Scientist: This site on VP5 mixes oily side chains with charged ones, many of them acidic. How does a nanobody cover the former without stranding the latter away from water?

The target sequence is: MKLYSVYDKKSMIYGQIMTCQDEIQAKRLFERAVNDDETMLFHYPEDFVLVEICDFDEHTGNITTMPMPKQILEAQACFPIEK

The starting nanobody is: DVQLVESGGGLVQAGGSLRLSCAASGFTVGDYFMYWGRQAPGKGREWVSGIGPNDDDTAYASSVKGRFTISRDNAKNTLYLQMNNLKPEDTALYYCVKAELDDNFDPFFKFKRRYWGQGTQVTVSS

Here is the predicted structure of the unmutated complex.
Amino acid sequence: MKLYSVYDKKSMIYGQIMTCQDEIQAKRLFERAVNDDETMLFHYPEDFVLVEICDFDEHTGNITTMPMPKQILEAQACFPIEK
Amino acid sequence: DVQLVESGGGLVQAGGSLRLSCAASGFTVGDYFMYWGRQAPGKGREWVSGIGPNDDDTAYASSVKGRFTISRDNAKNTLYLQMNNLKPEDTALYYCVKAELDDNFDPFFKFKRRYWGQGTQVTVSS
């Protein structure tokens, strides 16, 4: 399974870790949050990016990392469909 | 007890300007995320512009970027919205919002609580 987070470029802080089955699920959750006016992502989409942190093999317990978190989707790219 | 009071709305011709004020009490304006929203008749609420608690981290909806400017005056504990080149589609009830984040991070940085003002009417005639 993969671990994801939302990175705040302004404060340089990663949000709480999320586990998702795949990138498609992670993107759906992230896009929903960007369109929710109760989130910072909605108000400051230039500051937030969805990233993949690592892969956790639930059968072996192994964690596989990358040299840096993989950028998946910018909140700015998920702009609400307002004009 | 948090209180937000908007003022400065009115009737204005297209192309004109208005400056909205949001007088705050019960908290310090500079310590919180604050934003302006608006609601046109028969429409849902729309986010317009926001300002963060540290420095001048401002953001604007695409429909108003380049025309509206959000600011605050901490000495007067007041949030402002300068609206230039107004268009009929800017006609709405404008309200300010104080937003609070949880000290423990939500995965999507969701607000813990929001406080709303009553709003001030802006009407732009063609």
């Amino acid at each position: 399974m993969k671990l994801y987070s939302v990175y705040d470029k302004k404060s340089m802080i990663y949000g709480q870790i999320m586990t998702c089955q795949d990138e498609i699920q992670a993107k759906r959750l992230f896009e929903r949050a960007v369109n929710d006016d109760e989130t910072m992502l909605f108000h400051y989409p230039e500051d937030f990016v969805l990233v993949e942190i690592c892969d956790f093999d639930e059968h072996t317990g192994n964690i596989t990392t990358m040299p840096m978190p993989k950028q998946i989707l910018e909140a700015q790219a998920c702009f609400p469909i307002e004009k | 007890d948090v209180q937000l009071v908007e003022s400065g709305g009115g009737l204005v011709q297209a192309g004109g300007s208005l400056r909205l004020s949001c007088a705050a009490s019960g908290f310090t304006v500079g310590d919180y995320f604050m934003y302006w929203g608006r609601q046109a008749p028969g429409k849902g609420r729309e986010w317009v512009s926001g300002i963060g608690p540290n420095d001048d981290d401002t953001a604007y909806a695409s429909s108003v970027k380049g025309r509206f400017t959000i600011s605050r005056d901490n000495a007067k504990n007041t949030l402002y919205l300068q609206m230039n080149n107004l268009k009929p589609e800017d006609t709405a009830l404008y309200y300010c919002v104080k937003a609070e984040l949880d000290d423990n991070f939500d995965p999507f940085f969701k607000f813990k609580r929001r406080y709303w003002g009553q709003g001030t009417q802006v009407t732009v005639s063609s």

Colleague: All structures and binding effects here are computed estimates, untested by experiment. Numbering runs sequentially along each chain, not by an antibody scheme. Mutations are always in the binder, and each trial is compared with the parent sequence, the best design so far.

Scientist: The first trial changes tyrosine 35 to leucine in CDR1, with aspartate 106 to glycine and proline 107 to valine in CDR3.

Colleague: Tyr35 touches target His43, while Pro107 and, faintly, Asp106 touch target Gln16. Predicted binding improves, and all three carry forward. Leu35 keeps its partner, Gly106 forms a backbone hydrogen bond with Gln16, and Val107 also reaches target Met18. Binder Lys110 gains a salt bridge to target Asp36. The loop may fit more closely, though no single mutation can be credited.

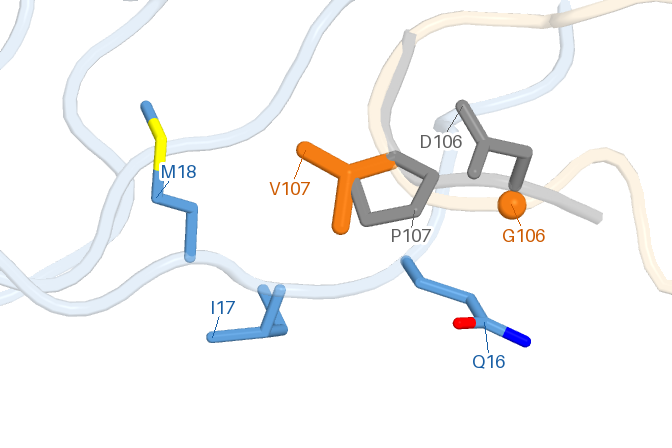
Aspartate 106 to glycine and proline 107 to valine near target Gln16 and Met18, with old side chains gray, new ones orange and target residues blue. Only one of the repeated predictions is pictured each time, with dashes for its possible hydrogen bonds; the discussion ignores those that don't recur across predictions.

Scientist: What about phenylalanine 109 to methionine and phenylalanine 111 to isoleucine, in CDR3?

Colleague: Phe109 nestles among target residues including Val6, Met40, Leu41 and Phe48; Phe111 lies against target Glu38, Thr39, Met40 and His43. Both make backbone hydrogen bonds. The predicted loss is large, with no reliable binding position. The rings may supply a shape that other oily side chains cannot.

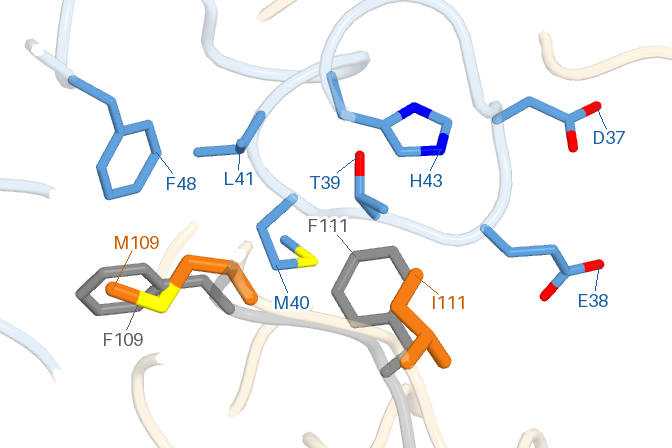
Phenylalanine 109 to methionine and phenylalanine 111 to isoleucine near target Met40 and Phe48.

Scientist: And glycine 50 to valine in CDR2, with lysine 110 and phenylalanine 111 each to histidine?

Colleague: Gly50 grazes target Tyr44, Lys110 pairs with target Asp36 and Glu38, and Phe111 also holds Glu38. Predicted binding falls sharply. The new contacts are uncertain, but losing positive charge or hydrophobic surface could contribute.

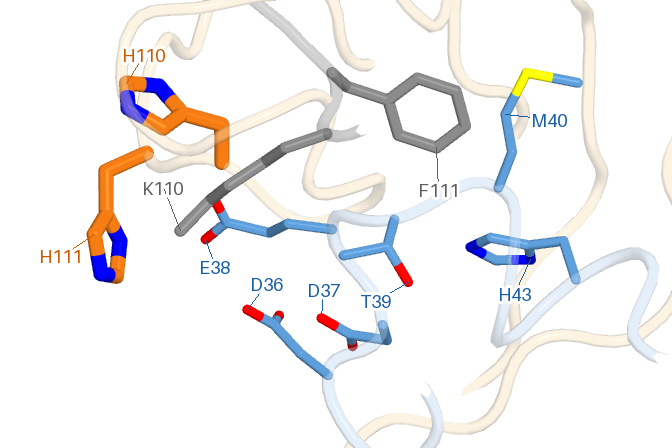
Lysine 110 and phenylalanine 111 to histidine near target Asp36 and Glu38.

Scientist: Suppose we change phenylalanine 33 to leucine, leucine 35 to serine and phenylalanine 108 to tyrosine.

Colleague: In CDR1, Phe33 covers target Met40 and Tyr44, and Leu35 meets His43. In CDR3, Phe108 occupies a target pocket of Val6, Met18, Leu29, Phe30, Ala33 and Leu41. A large predicted loss follows, without a dependable structure. Smaller or more polar side chains probably cover these surfaces poorly.

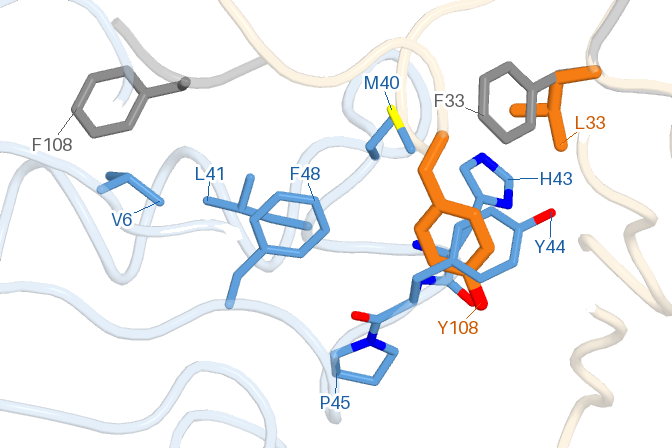
Phenylalanine 108 to tyrosine and phenylalanine 33 to leucine near target Val6, Met40 and Tyr44.

Scientist: What does glycine 52 to glutamate do?

Colleague: Gly52, in CDR2, only brushes target Tyr44. Predicted binding is reduced, and the complex is too uncertain for contacts to explain why.

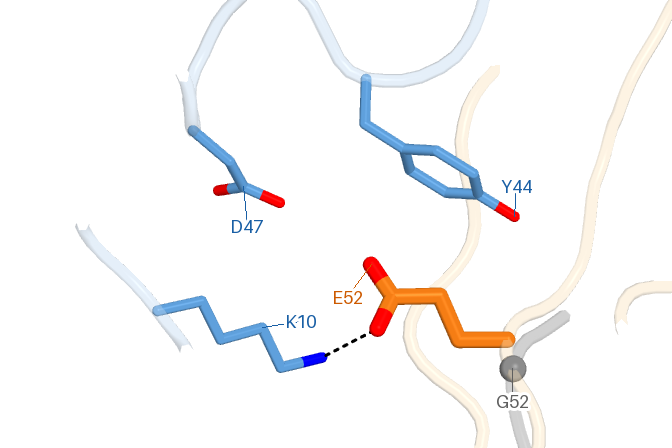
Glycine 52 to glutamate near target Lys10, Tyr44 and Asp47.

Scientist: And phenylalanine 111 to tyrosine?

Colleague: That ring rests along target Glu38 through Met40 and His43. The result is a predicted loss, with the binder's placement unresolved. Only a hydroxyl is added, suggesting little tolerance for extra length or polarity.

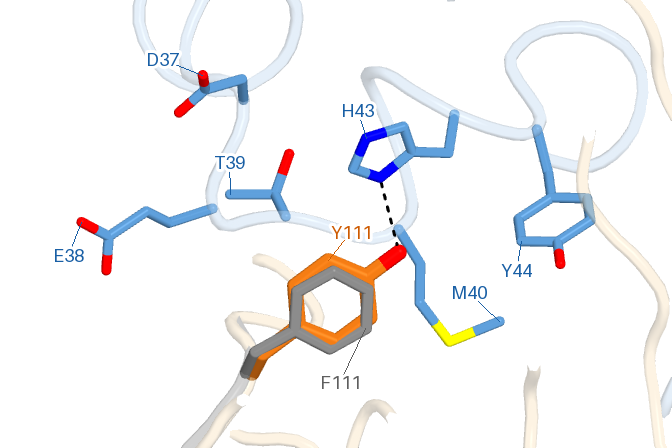
Phenylalanine 111 to tyrosine near target Glu38, Met40 and His43.

Scientist: How about glycine 50 to serine?

Colleague: Gly50 scarcely reaches target Tyr44. Predicted binding is essentially unchanged, so the parent sequence stays. Ser50 hydrogen-bonds to target His43, and binder Trp47 meets target Lys83. The new bond may merely repay the cost of displacing water.

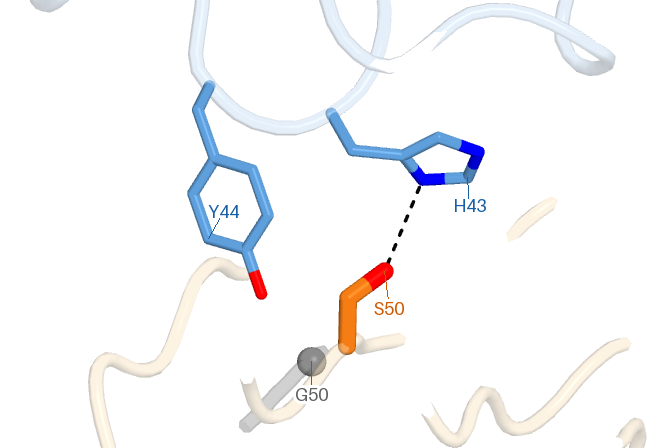
Glycine 50 to serine near target His43 and Tyr44.

Scientist: Next come phenylalanine 33 to leucine, leucine 35 to isoleucine and aspartate 57 to asparagine.

Colleague: The first two cover target Met40, Tyr44 and His43. Asp57, in CDR2, touches Tyr44 and pairs with target Lys10, close to target Asp47. Predicted binding drops, leaving no clear arrangement. Lost packing or charge pairing may outweigh any relief from repulsion by Asp47.

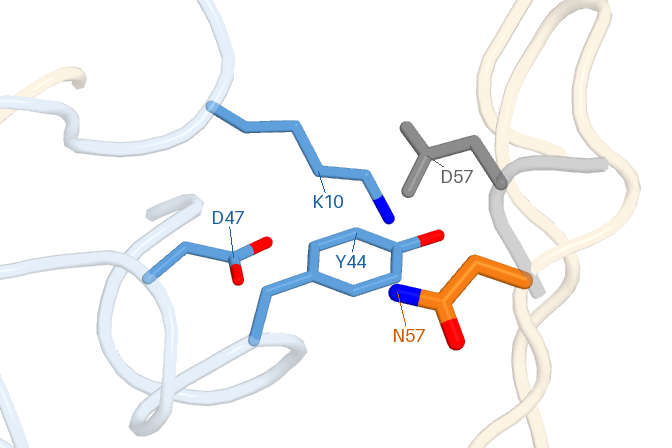
Aspartate 57 to asparagine near target Lys10 and Asp47.

Scientist: What of phenylalanine 33 to tyrosine, glycine 106 to lysine and phenylalanine 108 to threonine?

Colleague: Phe33 contacts target Met40 and Tyr44, Gly106 bonds to target Gln16, and Phe108 fills the pocket. The predicted loss is large. No trustworthy structure emerges; small, polar threonine could underfill the pocket, though the other mutations may matter too.

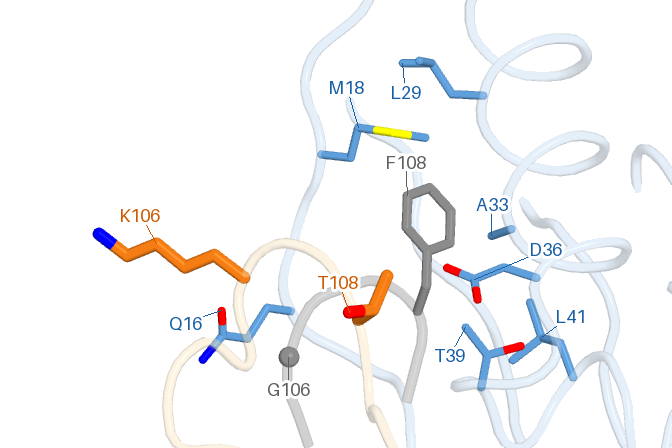
Phenylalanine 108 to threonine and glycine 106 to lysine near target Gln16, Met18 and Leu29.

Scientist: And aspartate 56 to asparagine, in CDR2?

Colleague: Asp56 skims target Lys10. Predicted binding holds about level, and the mutation is not kept. Asn56 has no consistent partner, so this charge seems dispensable.

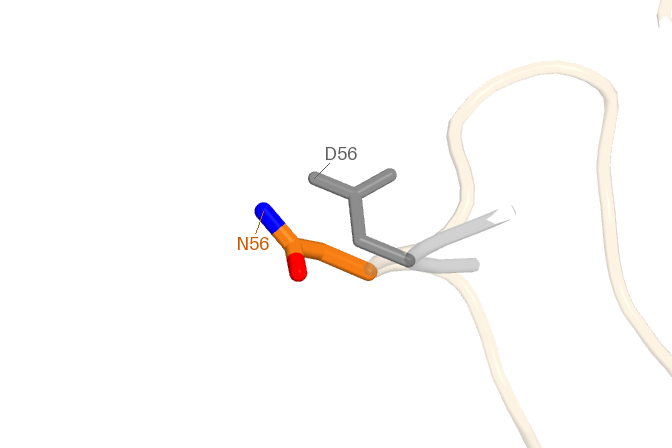
Aspartate 56 to asparagine, with no target residue close enough to draw.

Scientist: What happens with glycine 52 to glutamate plus arginine 114 to threonine?

Colleague: Gly52 brushes target Tyr44, while Arg114 in CDR3 forms salt bridges with target Asp37 and Glu38. The predicted gain is large, and both join the parent sequence. Glu52 pairs with target Lys10 and lies against Met40 and Tyr44, despite nearby Asp47. Thr114 hardly reaches Glu38. Binder Asp55 also pairs with Lys10, binder Trp47 meets Asp37, and binder Lys110 loses its packing against Glu38. Since glutamate alone was unfavorable, removing arginine may let the binder settle differently, but threonine is never tried alone.

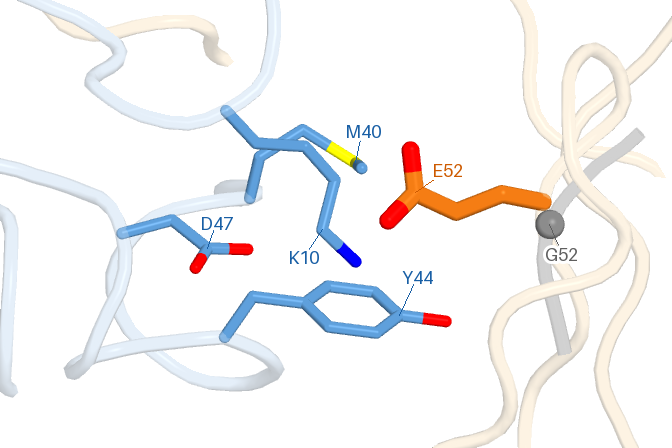
Glycine 52 to glutamate near target Lys10, Met40 and Tyr44.

Scientist: How does phenylalanine 111 to serine fare?

Colleague: Phe111 still lines target Glu38 through Met40. Predicted binding is greatly reduced, with no settled placement. Serine could make the same backbone bond, so the ring itself appears important.

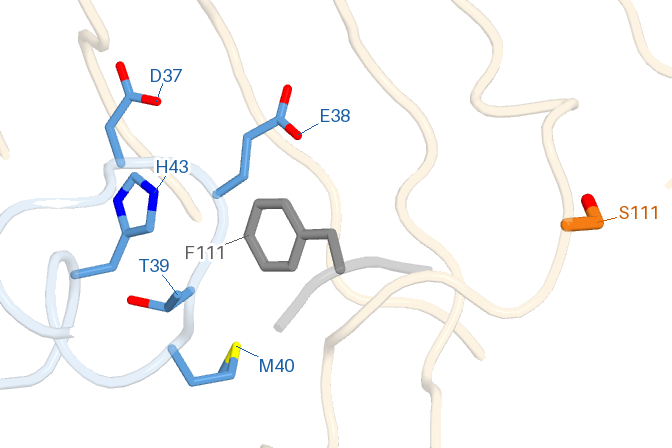
Phenylalanine 111 to serine near target Glu38, Thr39 and Met40.

Scientist: Consider phenylalanine 105 to tryptophan, with phenylalanines 108 and 111 each to leucine.

Colleague: These CDR3 rings touch target Ile13, the pocket and the Glu38 stretch, respectively. There is a large predicted loss, and the new contacts are unclear. All three remain hydrophobic, suggesting that shape matters too.

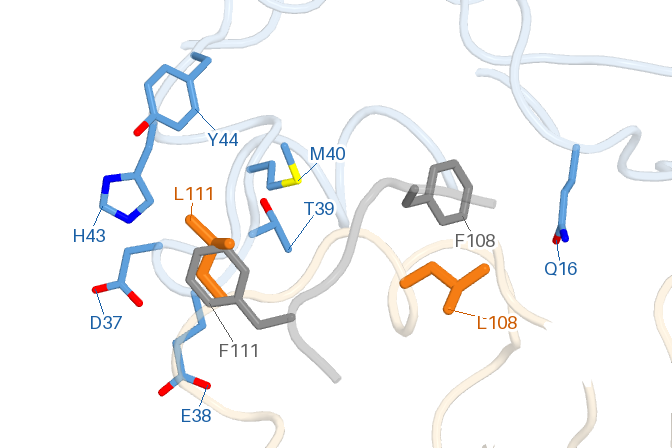
Phenylalanines 108 and 111 to leucine near target Gln16, Glu38 and Met40.

Scientist: And phenylalanine 108 to tyrosine by itself?

Colleague: Phe108 sits among target Val6, Met18, Leu29, Phe30 and Ala33. Predicted binding falls steeply. The geometry is uncertain, but a buried hydroxyl would probably lack a partner among these nonpolar side chains.

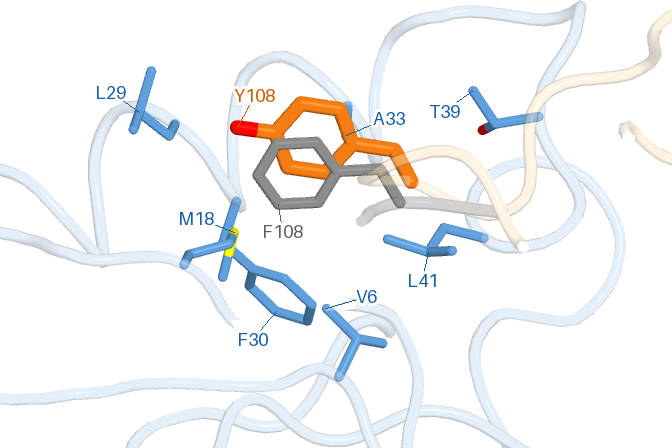
Phenylalanine 108 to tyrosine near target Val6, Met18 and Phe30.

Scientist: What about threonine 58 to alanine, in CDR2?

Colleague: Thr58 makes only glancing contact with target Tyr44. This brings a predicted gain and is kept. Ala58 touches just as lightly, so the contacts do not explain it.

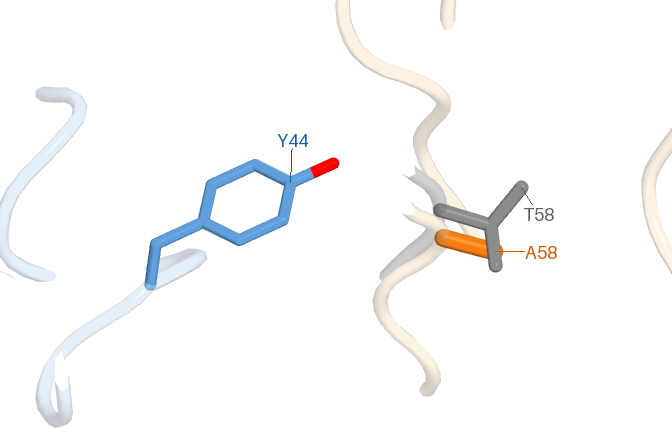
Threonine 58 to alanine near target Tyr44.

Scientist: Then aspartate 55 to serine and aspartate 57 to phenylalanine?

Colleague: Both CDR2 acids pair with target Lys10, and Asp57 also holds target Tyr44. Predicted binding is much reduced. Ser55 has no lasting contact, while Phe57 leans on Lys10 and retains the backbone bond to Tyr44. Binder Phe108 gains target Leu41, but binder Glu52 loses target Met40. Removing both salt bridges is a plausible cause.

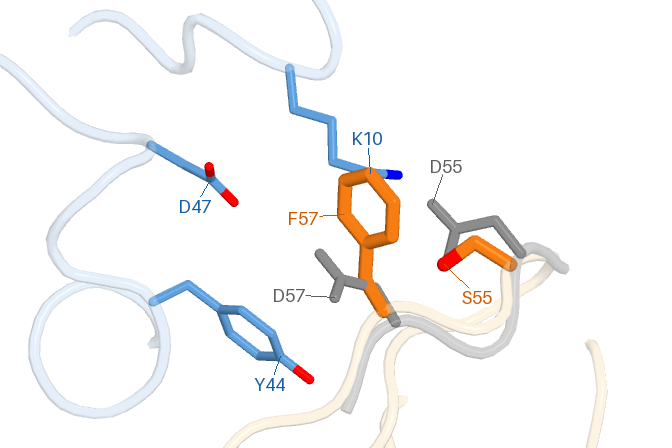
Aspartate 55 to serine and aspartate 57 to phenylalanine near target Lys10 and Tyr44.

Scientist: How about phenylalanine 33 to tyrosine, asparagine 104 to glycine and valine 107 to proline?

Colleague: Phe33 covers target Met40, His43 and Tyr44. In CDR3, Asn104 and Val107 touch target Gln16, with Val107 also meeting Met18. The trial gives a large predicted loss. Tyr33 retains only Met40, and Gly104 hardly meets Gln16. Pro107 keeps its partners, but binder Gly106 loses its backbone bond and binder Phe105 leaves target Ile13. Either loop's poorer fit could be responsible.

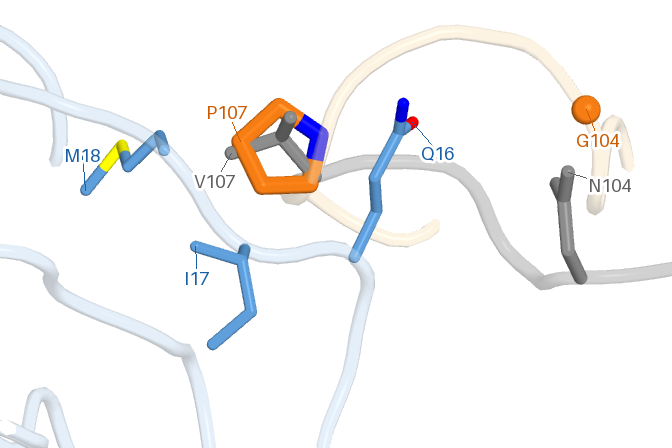
Asparagine 104 to glycine and valine 107 to proline near target Gln16 and Met18.

Scientist: And aspartate 55 to proline?

Colleague: Asp55 forms a salt bridge with target Lys10. Predicted binding is improved, and proline stays. Pro55 only grazes Lys10, so contacts offer no explanation; it may stiffen the loop in a useful shape.

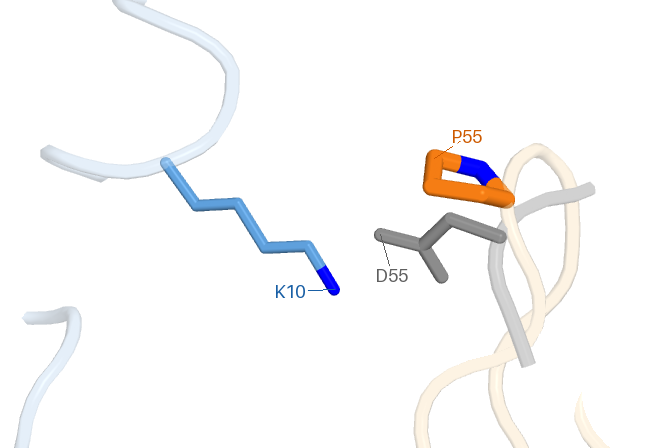
Aspartate 55 to proline near target Lys10.

Scientist: Which design comes out best overall?

Colleague: The one carrying Leu35, Glu52, Pro55, Ala58, Gly106, Val107 and Thr114, with a confidently modeled interface and a large predicted gain over the start.

Its sequence is: DVQLVESGGGLVQAGGSLRLSCAASGFTVGDYFMLWGRQAPGKGREWVSGIEPNPDDAAYASSVKGRFTISRDNAKNTLYLQMNNLKPEDTALYYCVKAELDDNFGVFFKFKRTYWGQGTQVTVSS

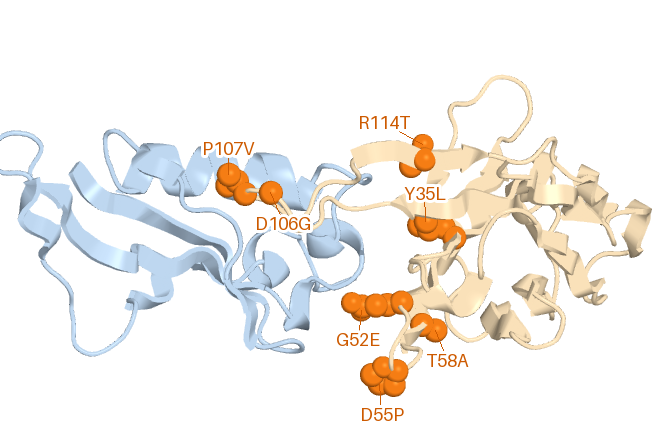
The final complex, with the target pale blue, the binder pale orange and side chains that differ from the start as orange spheres.

Scientist: So what does this target want from a binder?

Colleague: The predictions favor phenylalanines at binder positions 108, 109 and 111, covering the oily pocket and the surface around target Met40. Single mutations support this at 108 and 111. Alongside them, the favored design has Gly106 and Val107 against target Gln16, Lys110 pairing with target Asp36, and Phe33 and framework Trp47 around target His43. Acids at binder positions 52 and 57 engage target Lys10, although Glu52 is favored only together with Thr114.

The predictions argue against adding hydroxyls to the rings at 108 and 111, shrinking those rings, or stripping several charges from around target Lys10. They also caution against chasing every polar contact: a new hydrogen bond can bring nothing, and some salt bridges are expendable.